A phenylalanine on one strand of 50S ribosomal protein L7ae, from Lachnospiraceae, offers an aromatic ring beside a helix bearing both small nonpolar and charged side chains. This protein is the target, and the binder is an antibody Fv. Every structure and effect on binding described here comes from computation, with no experiment behind it.

Target: MRIRKLKSMLGIAAKAGKVESGGFCSENCIKSGKAFLVICAENASDRTKKTFKDMCAFRNVTYREVFDKDTLGHVIGKEERTSVAVKDEKIAAVILSLIDVQ

Starting antibody: VH: QVQLLESGAVLARPGTSVKISCKASGFPLTAKGFHWVKQRPGQGLEWIGGNDPSDGEIMYDPKFQGRVTITADTSTSTVFMELSSLRSEDTAVYYCARRAILQLRYWGQGTLVTVSS VL: DIQMTQSPSSLSASVGDRVTITCKASQDISNYLSWYQQKPEKAPKSLIYYGNALQDGVPSRFSGSGSGTDYTLTISSLQPEDFATYYCLQFSKNTLTFGGGTKVEIK

Folding the sequences together gives this model.
Amino acid sequence: MRIRKLKSMLGIAAKAGKVESGGFCSENCIKSGKAFLVICAENASDRTKKTFKDMCAFRNVTYREVFDKDTLGHVIGKEERTSVAVKDEKIAAVILSLIDVQ
Amino acid sequence: QVQLLESGAVLARPGTSVKISCKASGFPLTAKGFHWVKQRPGQGLEWIGGNDPSDGEIMYDPKFQGRVTITADTSTSTVFMELSSLRSEDTAVYYCARRAILQLRYWGQGTLVTVSS
Amino acid sequence: DIQMTQSPSSLSASVGDRVTITCKASQDISNYLSWYQQKPEKAPKSLIYYGNALQDGVPSRFSGSGSGTDYTLTISSLQPEDFATYYCLQFSKNTLTFGGGTKVEIK
């Protein structure tokens, strides 16, 4: 995982208006078909993780768990955040590649 | 488990039309992220058309523009491709594919269309 | 309209060989490129997306590299199950373009 570039890219995505964050907004993004990638905080509750994972699987949205809530919120210029939904395919591809490449 | 099941093989005469289907199972179909790909016997893959995942607008390769219509029925989780004015060079396997993040992630088994007089 | 030139069109190799396949785009595609493997009478299988990201379940002997207009698929040590035809696909424009394909055959 390329952490520094990942944090930077999430910040760029947020500034471009290409993310939704928080449980309600992320869920709406998934259900409306706008989400391409959902990131849930690693320290979110097991119930929250299962909810997002199942919802993403049902909608064919890519799901990952990265960072704690404080970090996930901070990199997008927000307070603590449990989840982030990326609503741009090209940005999601960059972010996902930074998560998965070793 | 995501599966794409295409309709059965078709034998058609030149000048007619064919409509083939691709049914998604294991998840609800969204209007986004579906593409059709042609492969003539012994030849490479050729993109026919598909929808833009951002707005659902359907785009076609110019060489198929005017002869191909791609439609979707979200209530039945089915995507269709209709090819008109069939010619011998339309003899091919036609794949449906589901787009995930900048890749054709899931593929149907292919539908053989044979055009003969 | 983006053209994709894939080379070679075919190659012969032995098990254990390092295999390199290239795709060249007519303009910068910014890593918006994926690679596929196809065996006879089967649907294609996704290997790599975004130029270099390995798809789940794909062996680590496969890798993607490149940038701009020039992209490469590498198989570090060819295995018997890797004899297949390989395709690149560009996603930089609304119309998608496959490369012409590379058939990898037993020497």

H: and L: mark the antibody's heavy and light chains, each numbered sequentially; unprefixed residues are the target's. The current lead is the best design so far, initially the starting antibody.

## Trial 1: CDR-L2

What does L:Y50D do? It is expected to hurt binding. The tyrosine rests against helix residues A93, V94 and S97, while the aspartate variant cannot be placed reliably. A short, charged side chain probably covers this largely nonpolar patch poorly. The tyrosine stays.

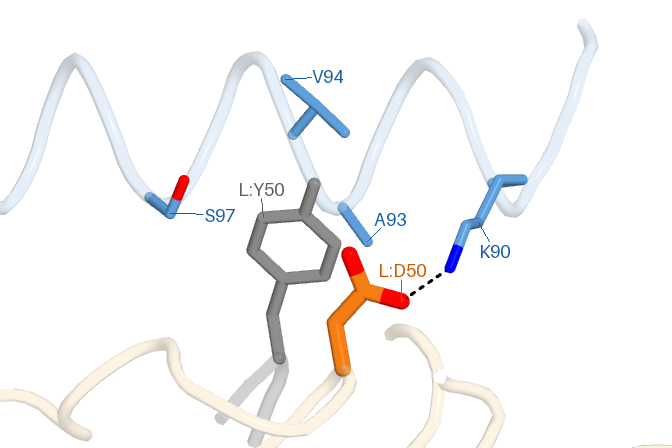
L:Y50D near A93, V94 and S97, with the old side chain gray, the new one orange and target residues blue. Only one of the repeated predictions is pictured each time, with dashes for its possible hydrogen bonds; the text follows the consensus of the predictions, so the two can differ.

## Trial 2: CDR-H2 and CDR-H3

How does H:S54Q/H:I101L fare? The modelled interface improves, making this the current lead. Where serine had no lasting contact, H:Q54 reaches F36 and hydrogen-bonds to the K87 and E89 backbone. H:L101 keeps isoleucine's packing on F36, A92 and A93, adding T62 and a backbone hydrogen bond to E89. Either replacement could be responsible, despite L:Y49 losing its hydrogen bond to D100.

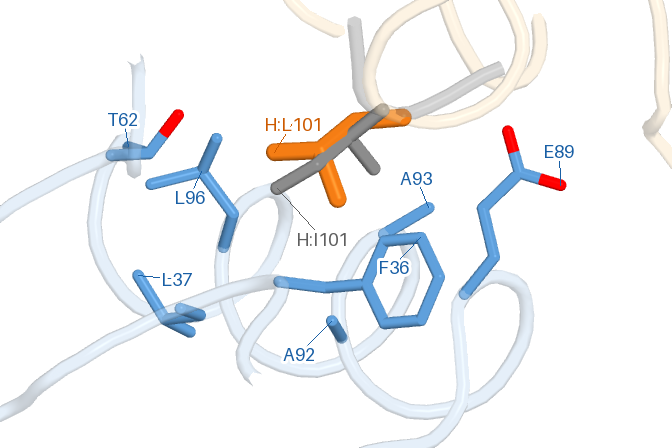
H:I101L among F36, T62, E89, A92 and A93.

## Trial 3: Lysine and arginine

What follows from H:Q54K/H:L101R? A large predicted loss, so neither is kept. Both original residues lie against F36, and the variant has no dependable binding pose. Burying arginine's charge in the leucine's mostly nonpolar surroundings could be costly, though the lysine may contribute.

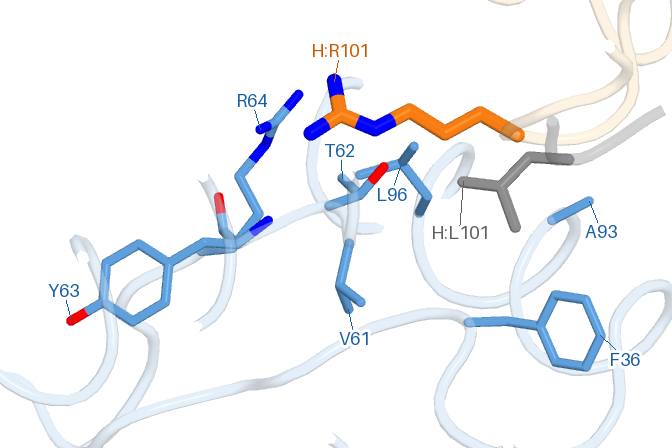
H:L101R laid onto the earlier pose, near F36, T62, A93 and L96.

## Trial 4: CDR-H2 and CDR-L2

And H:Q54N/L:Y50R? This pair is predicted to bind far worse and is dropped. The model settles on no clear arrangement. Asparagine may be too short for glutamine's backbone hydrogen bonds, and arginine may cover V94 and S97 less well than tyrosine.

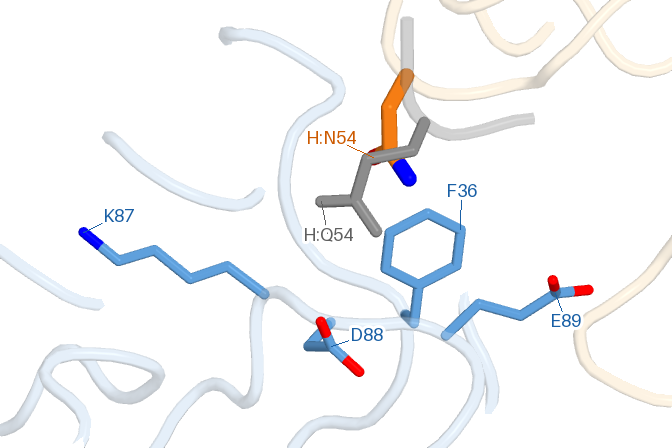
H:Q54N laid onto the earlier pose, beside F36, K87 and E89.

## Trial 5: Across both chains

What comes of H:P28Y/L:Y32F/L:Y49R? Predicted binding is improved, and all three enter the current lead. Proline only packed against F58; H:Y28 also reaches R59 and makes a backbone-to-backbone hydrogen bond with F58, plausibly using the amide hydrogen that proline lacks. L:F32 retains contact with K90. Framework residue L:R49 keeps L96 and adds a salt bridge to D100, although it nears the positive R64. Hydrogen bonds to E89 and N60 are lost elsewhere, and no single replacement can be credited.

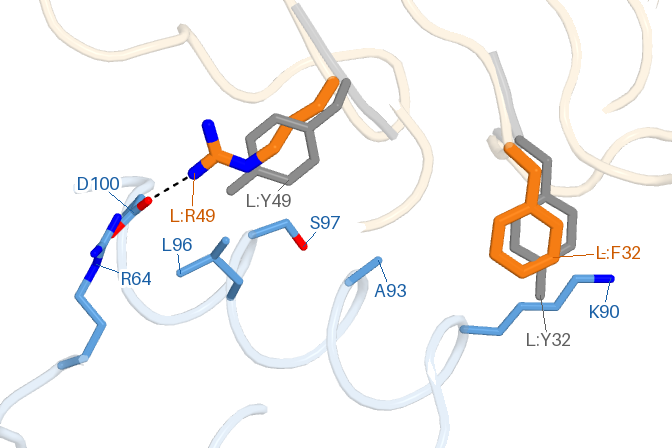
L:Y49R and L:Y32F with R64, K90, L96 and D100.

## Trial 6: CDR-H2 and CDR-L1

Where does H:Q54S/L:F32K lead? The modelled interface deteriorates sharply, and the pair is discarded. No trustworthy pose remains. Serine probably gives up glutamine's reach to F36 and K87, but the starting design accommodated it, so suspicion falls more on placing a lysine beside the like-charged K90.

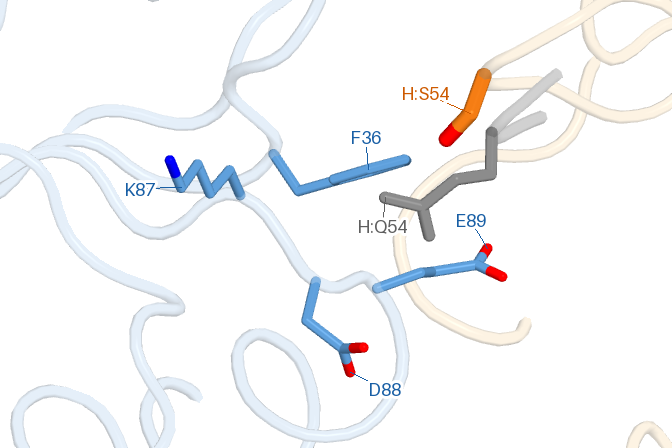
H:Q54S laid onto the earlier pose, near F36, K87 and E89.

## Trial 7: CDR-L1

What about L:F32L alone? Predicted binding is essentially unchanged. Leucine also lies against K90, suggesting that an aromatic ring is optional here, although H:L101 loses L96 and L:S92 loses a backbone hydrogen bond to K90. Phenylalanine is retained.

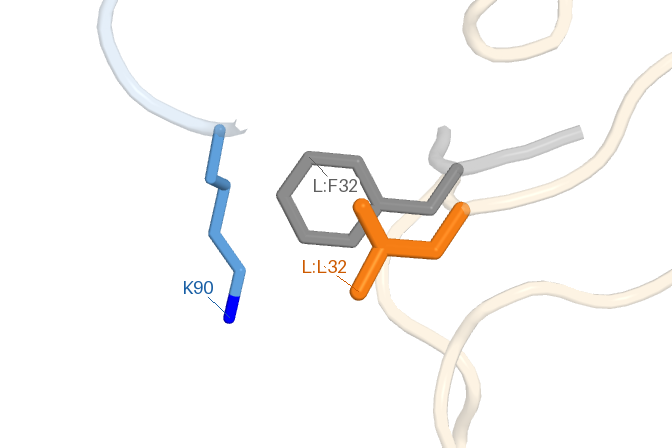
L:F32L beside K90.

## Trial 8: CDR-H3

What is the effect of H:A100I? A predicted gain, carried into the current lead. Alanine only grazed E89, whereas isoleucine packs against the loop residue N60. As the sole replacement it earns the credit, probably by filling space that a methyl group leaves open.

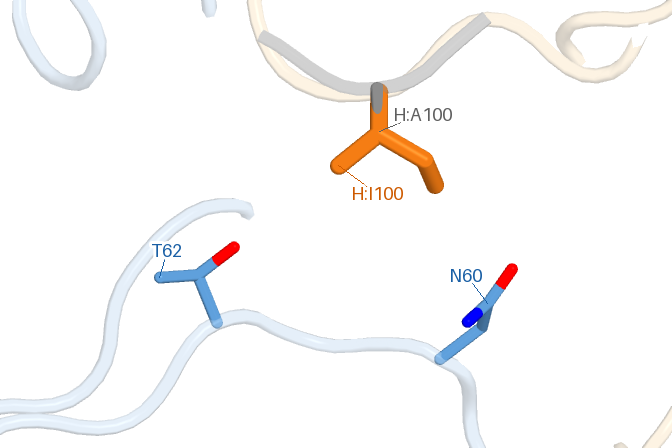
H:A100I near N60 and T62.

## Trial 9: Two light-chain loops

Does L:A53V/L:N94Y matter? Predicted binding holds level, and neither is adopted. Valine meets S97 just as alanine did, and neither residue at L:94 makes lasting contact, so the extra bulk appears to find nothing new.

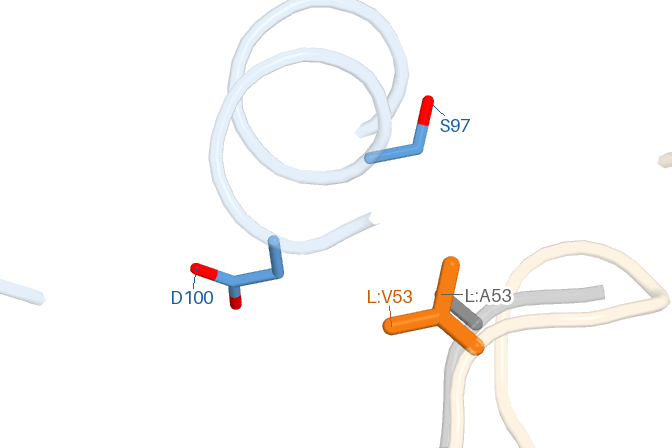
L:A53V next to S97 and D100.

## Trial 10: CDR-H3 and CDR-L1

How does H:R99Y/L:F32M compare? It is expected to hurt considerably and is set aside. Tyrosine packs against E89 and hydrogen-bonds to it, but arginine's salt bridge is gone. Methionine still touches K90. H:P53 and H:L101 also lose F36, and H:L102 its packing on E89. The missing charge pair is a likely cause, though it is not tested alone.

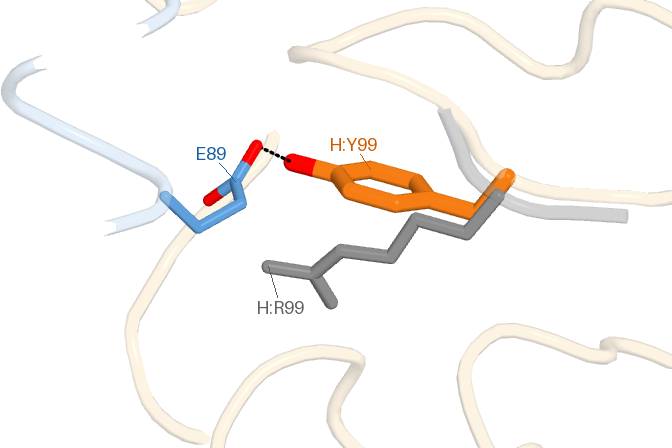
H:R99Y facing E89.

## Trial 11: CDR-H1 and CDR-H2

What happens with H:Y28Q/H:P53Y? Predicted binding is reduced, so the current lead stands. Glutamine preserves the F58 contacts but loses R59, while H:Y53 meets F36 and E89 as proline did. The lost R59 packing may matter, as may disturbing CDR-H2 with a bulky ring.

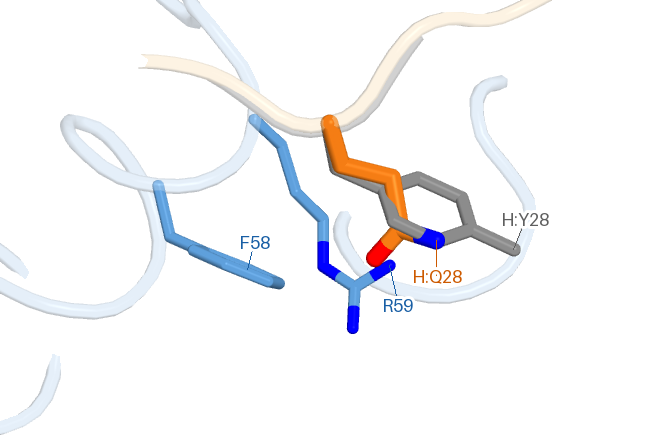
H:Y28Q beside F58 and R59.

## Trial 12: Aliphatic side chains

What does H:I58L/H:L101V/L:A53V bring? It is predicted to bind better and becomes the current lead. H:V101 keeps F36 and A92 and trades T62 for A93 and L96, while L:R49 leaves L96. H:58 remains out of contact, and L:V53 still meets S97. A better fit of H:V101 against the nonpolar helix face is the likeliest explanation, but it is not isolated.

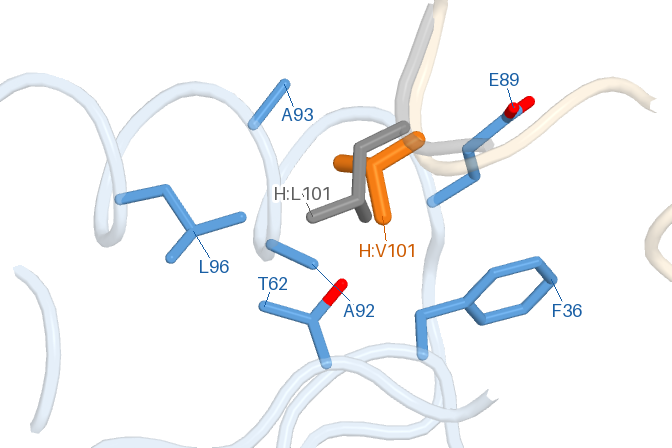
H:L101V among F36, T62, A92, A93 and L96.

## Trial 13: CDR-H2

Does H:P53A shift anything? The modelled interface is about as good as before, and proline stays. Alanine keeps F36 but loses E89, while H:K32 gains a hydrogen bond to the G33 backbone; these changes may offset each other.

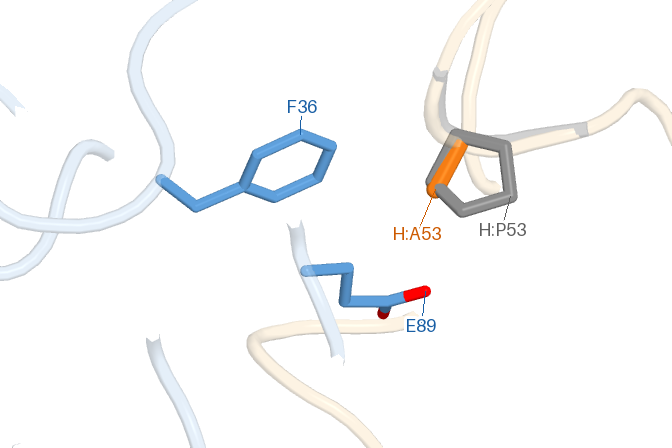
H:P53A near F36 and E89.

## Trial 14: CDR-H1 and CDR-L2

What results from H:Y28M/H:K32W/L:V53L? A predicted loss, and none is kept. Methionine retains tyrosine's contacts with F58 and R59, tryptophan loses lysine's faint touch on S32 and G33, and leucine reaches D100 as well as S97. H:R98 loses its hydrogen bond to N60, but H:Q54 gains one to E89. These mixed changes leave the cause unclear.

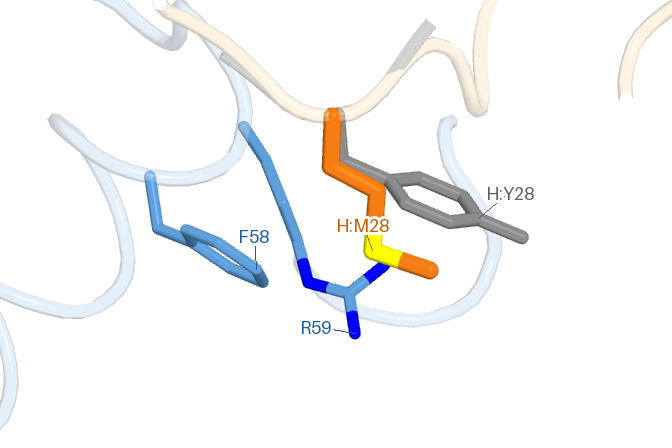
H:Y28M beside F58 and R59.

## Trial 15: H:102 in CDR-H3

What does H:L102N do? Predicted binding is greatly reduced, so leucine remains. It nestles against E89, K90 and A93, with a backbone hydrogen bond to E89; with asparagine, no convincing pose emerges. The two are similar in size, which suggests that nonpolar character is what this spot needs.

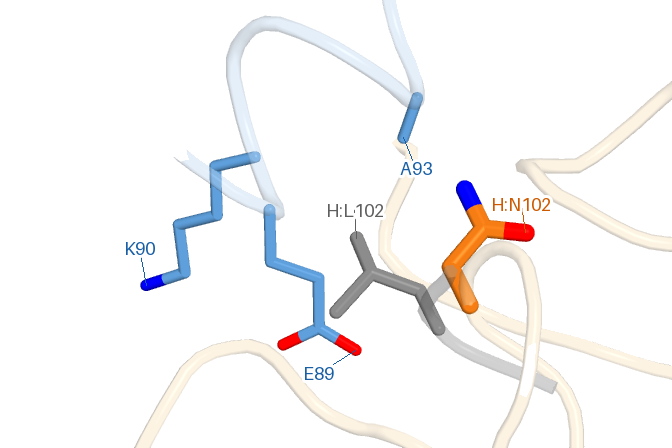
H:L102N laid onto the earlier pose, by E89, K90 and A93.

## Trial 16: L:53 in CDR-L2

And L:V53I? Predicted binding is much the same, and valine is retained. Isoleucine extends beyond S97 to D100 and the target's V101, and H:K32 bonds to the G33 backbone. Added contact at this end of the helix seems to count for little.

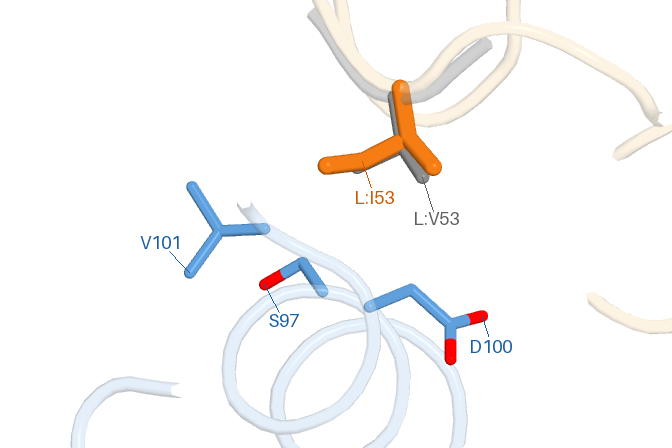
L:V53I alongside the target's S97, D100 and V101.

## Trial 17: CDR-H1 and the light chain

How does H:Y28D/L:F32Q/L:R49Y fare? The modelled interface deteriorates badly, and the set is rejected. Aspartate loses F58 and R59, and L:Y49 only brushes R64, L96 and D100, forfeiting the salt bridge. Glutamine keeps K90 and adds a hydrogen bond to it, but H:V101 leaves F36 and H:R98 loses its bond to N60. Several weakened anchors probably share the blame.

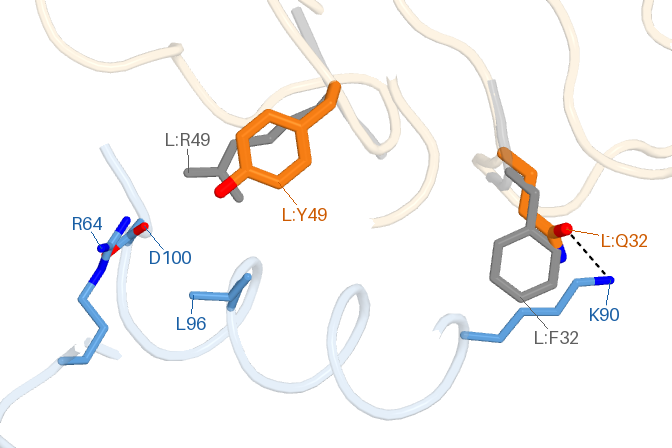
L:R49Y and L:F32Q with R64, K90, L96 and D100.

## What the target favors

The best design comes from trial 12 and is predicted to bind far better than the start, with a confidently modelled interface. It carries H:P28Y/H:S54Q/H:I58L/H:A100I/H:I101V and L:Y32F/L:Y49R/L:A53V.

Final antibody: VH: QVQLLESGAVLARPGTSVKISCKASGFYLTAKGFHWVKQRPGQGLEWIGGNDPQDGELMYDPKFQGRVTITADTSTSTVFMELSSLRSEDTAVYYCARRIVLQLRYWGQGTLVTVSS VL: DIQMTQSPSSLSASVGDRVTITCKASQDISNFLSWYQQKPEKAPKSLIRYGNVLQDGVPSRFSGSGSGTDYTLTISSLQPEDFATYYCLQFSKNTLTFGGGTKVEIK

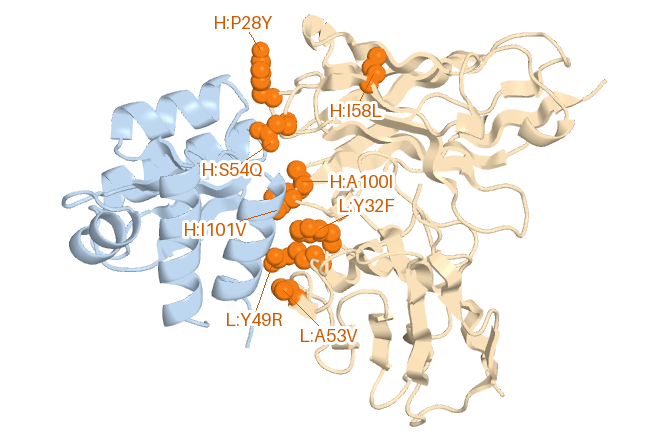
The whole final complex, with the target pale blue, the binder pale orange and side chains that differ from the start as orange spheres.

The predictions favor a nonpolar CDR-H3: isoleucine at H:100 against N60, valine at H:101 against F36, A92, A93 and L96, and leucine at H:102 against E89, K90 and A93. Around it, they favor tyrosine at L:50 over V94 and S97, and phenylalanine or leucine at L:32 along K90.

With less certainty, since these were changed only in combinations, they favor arginines at H:99 and L:49 for E89 and D100, glutamine at H:54 for F36 and the K87 backbone, and tyrosine at H:28 for F58 and R59. Extra bulk at L:53 offers little predicted benefit.

The clearest things to avoid are asparagine at H:102 and aspartate at L:50. Positive charges at H:101 or beside K90, and removal of either salt bridge, also accompany large predicted losses.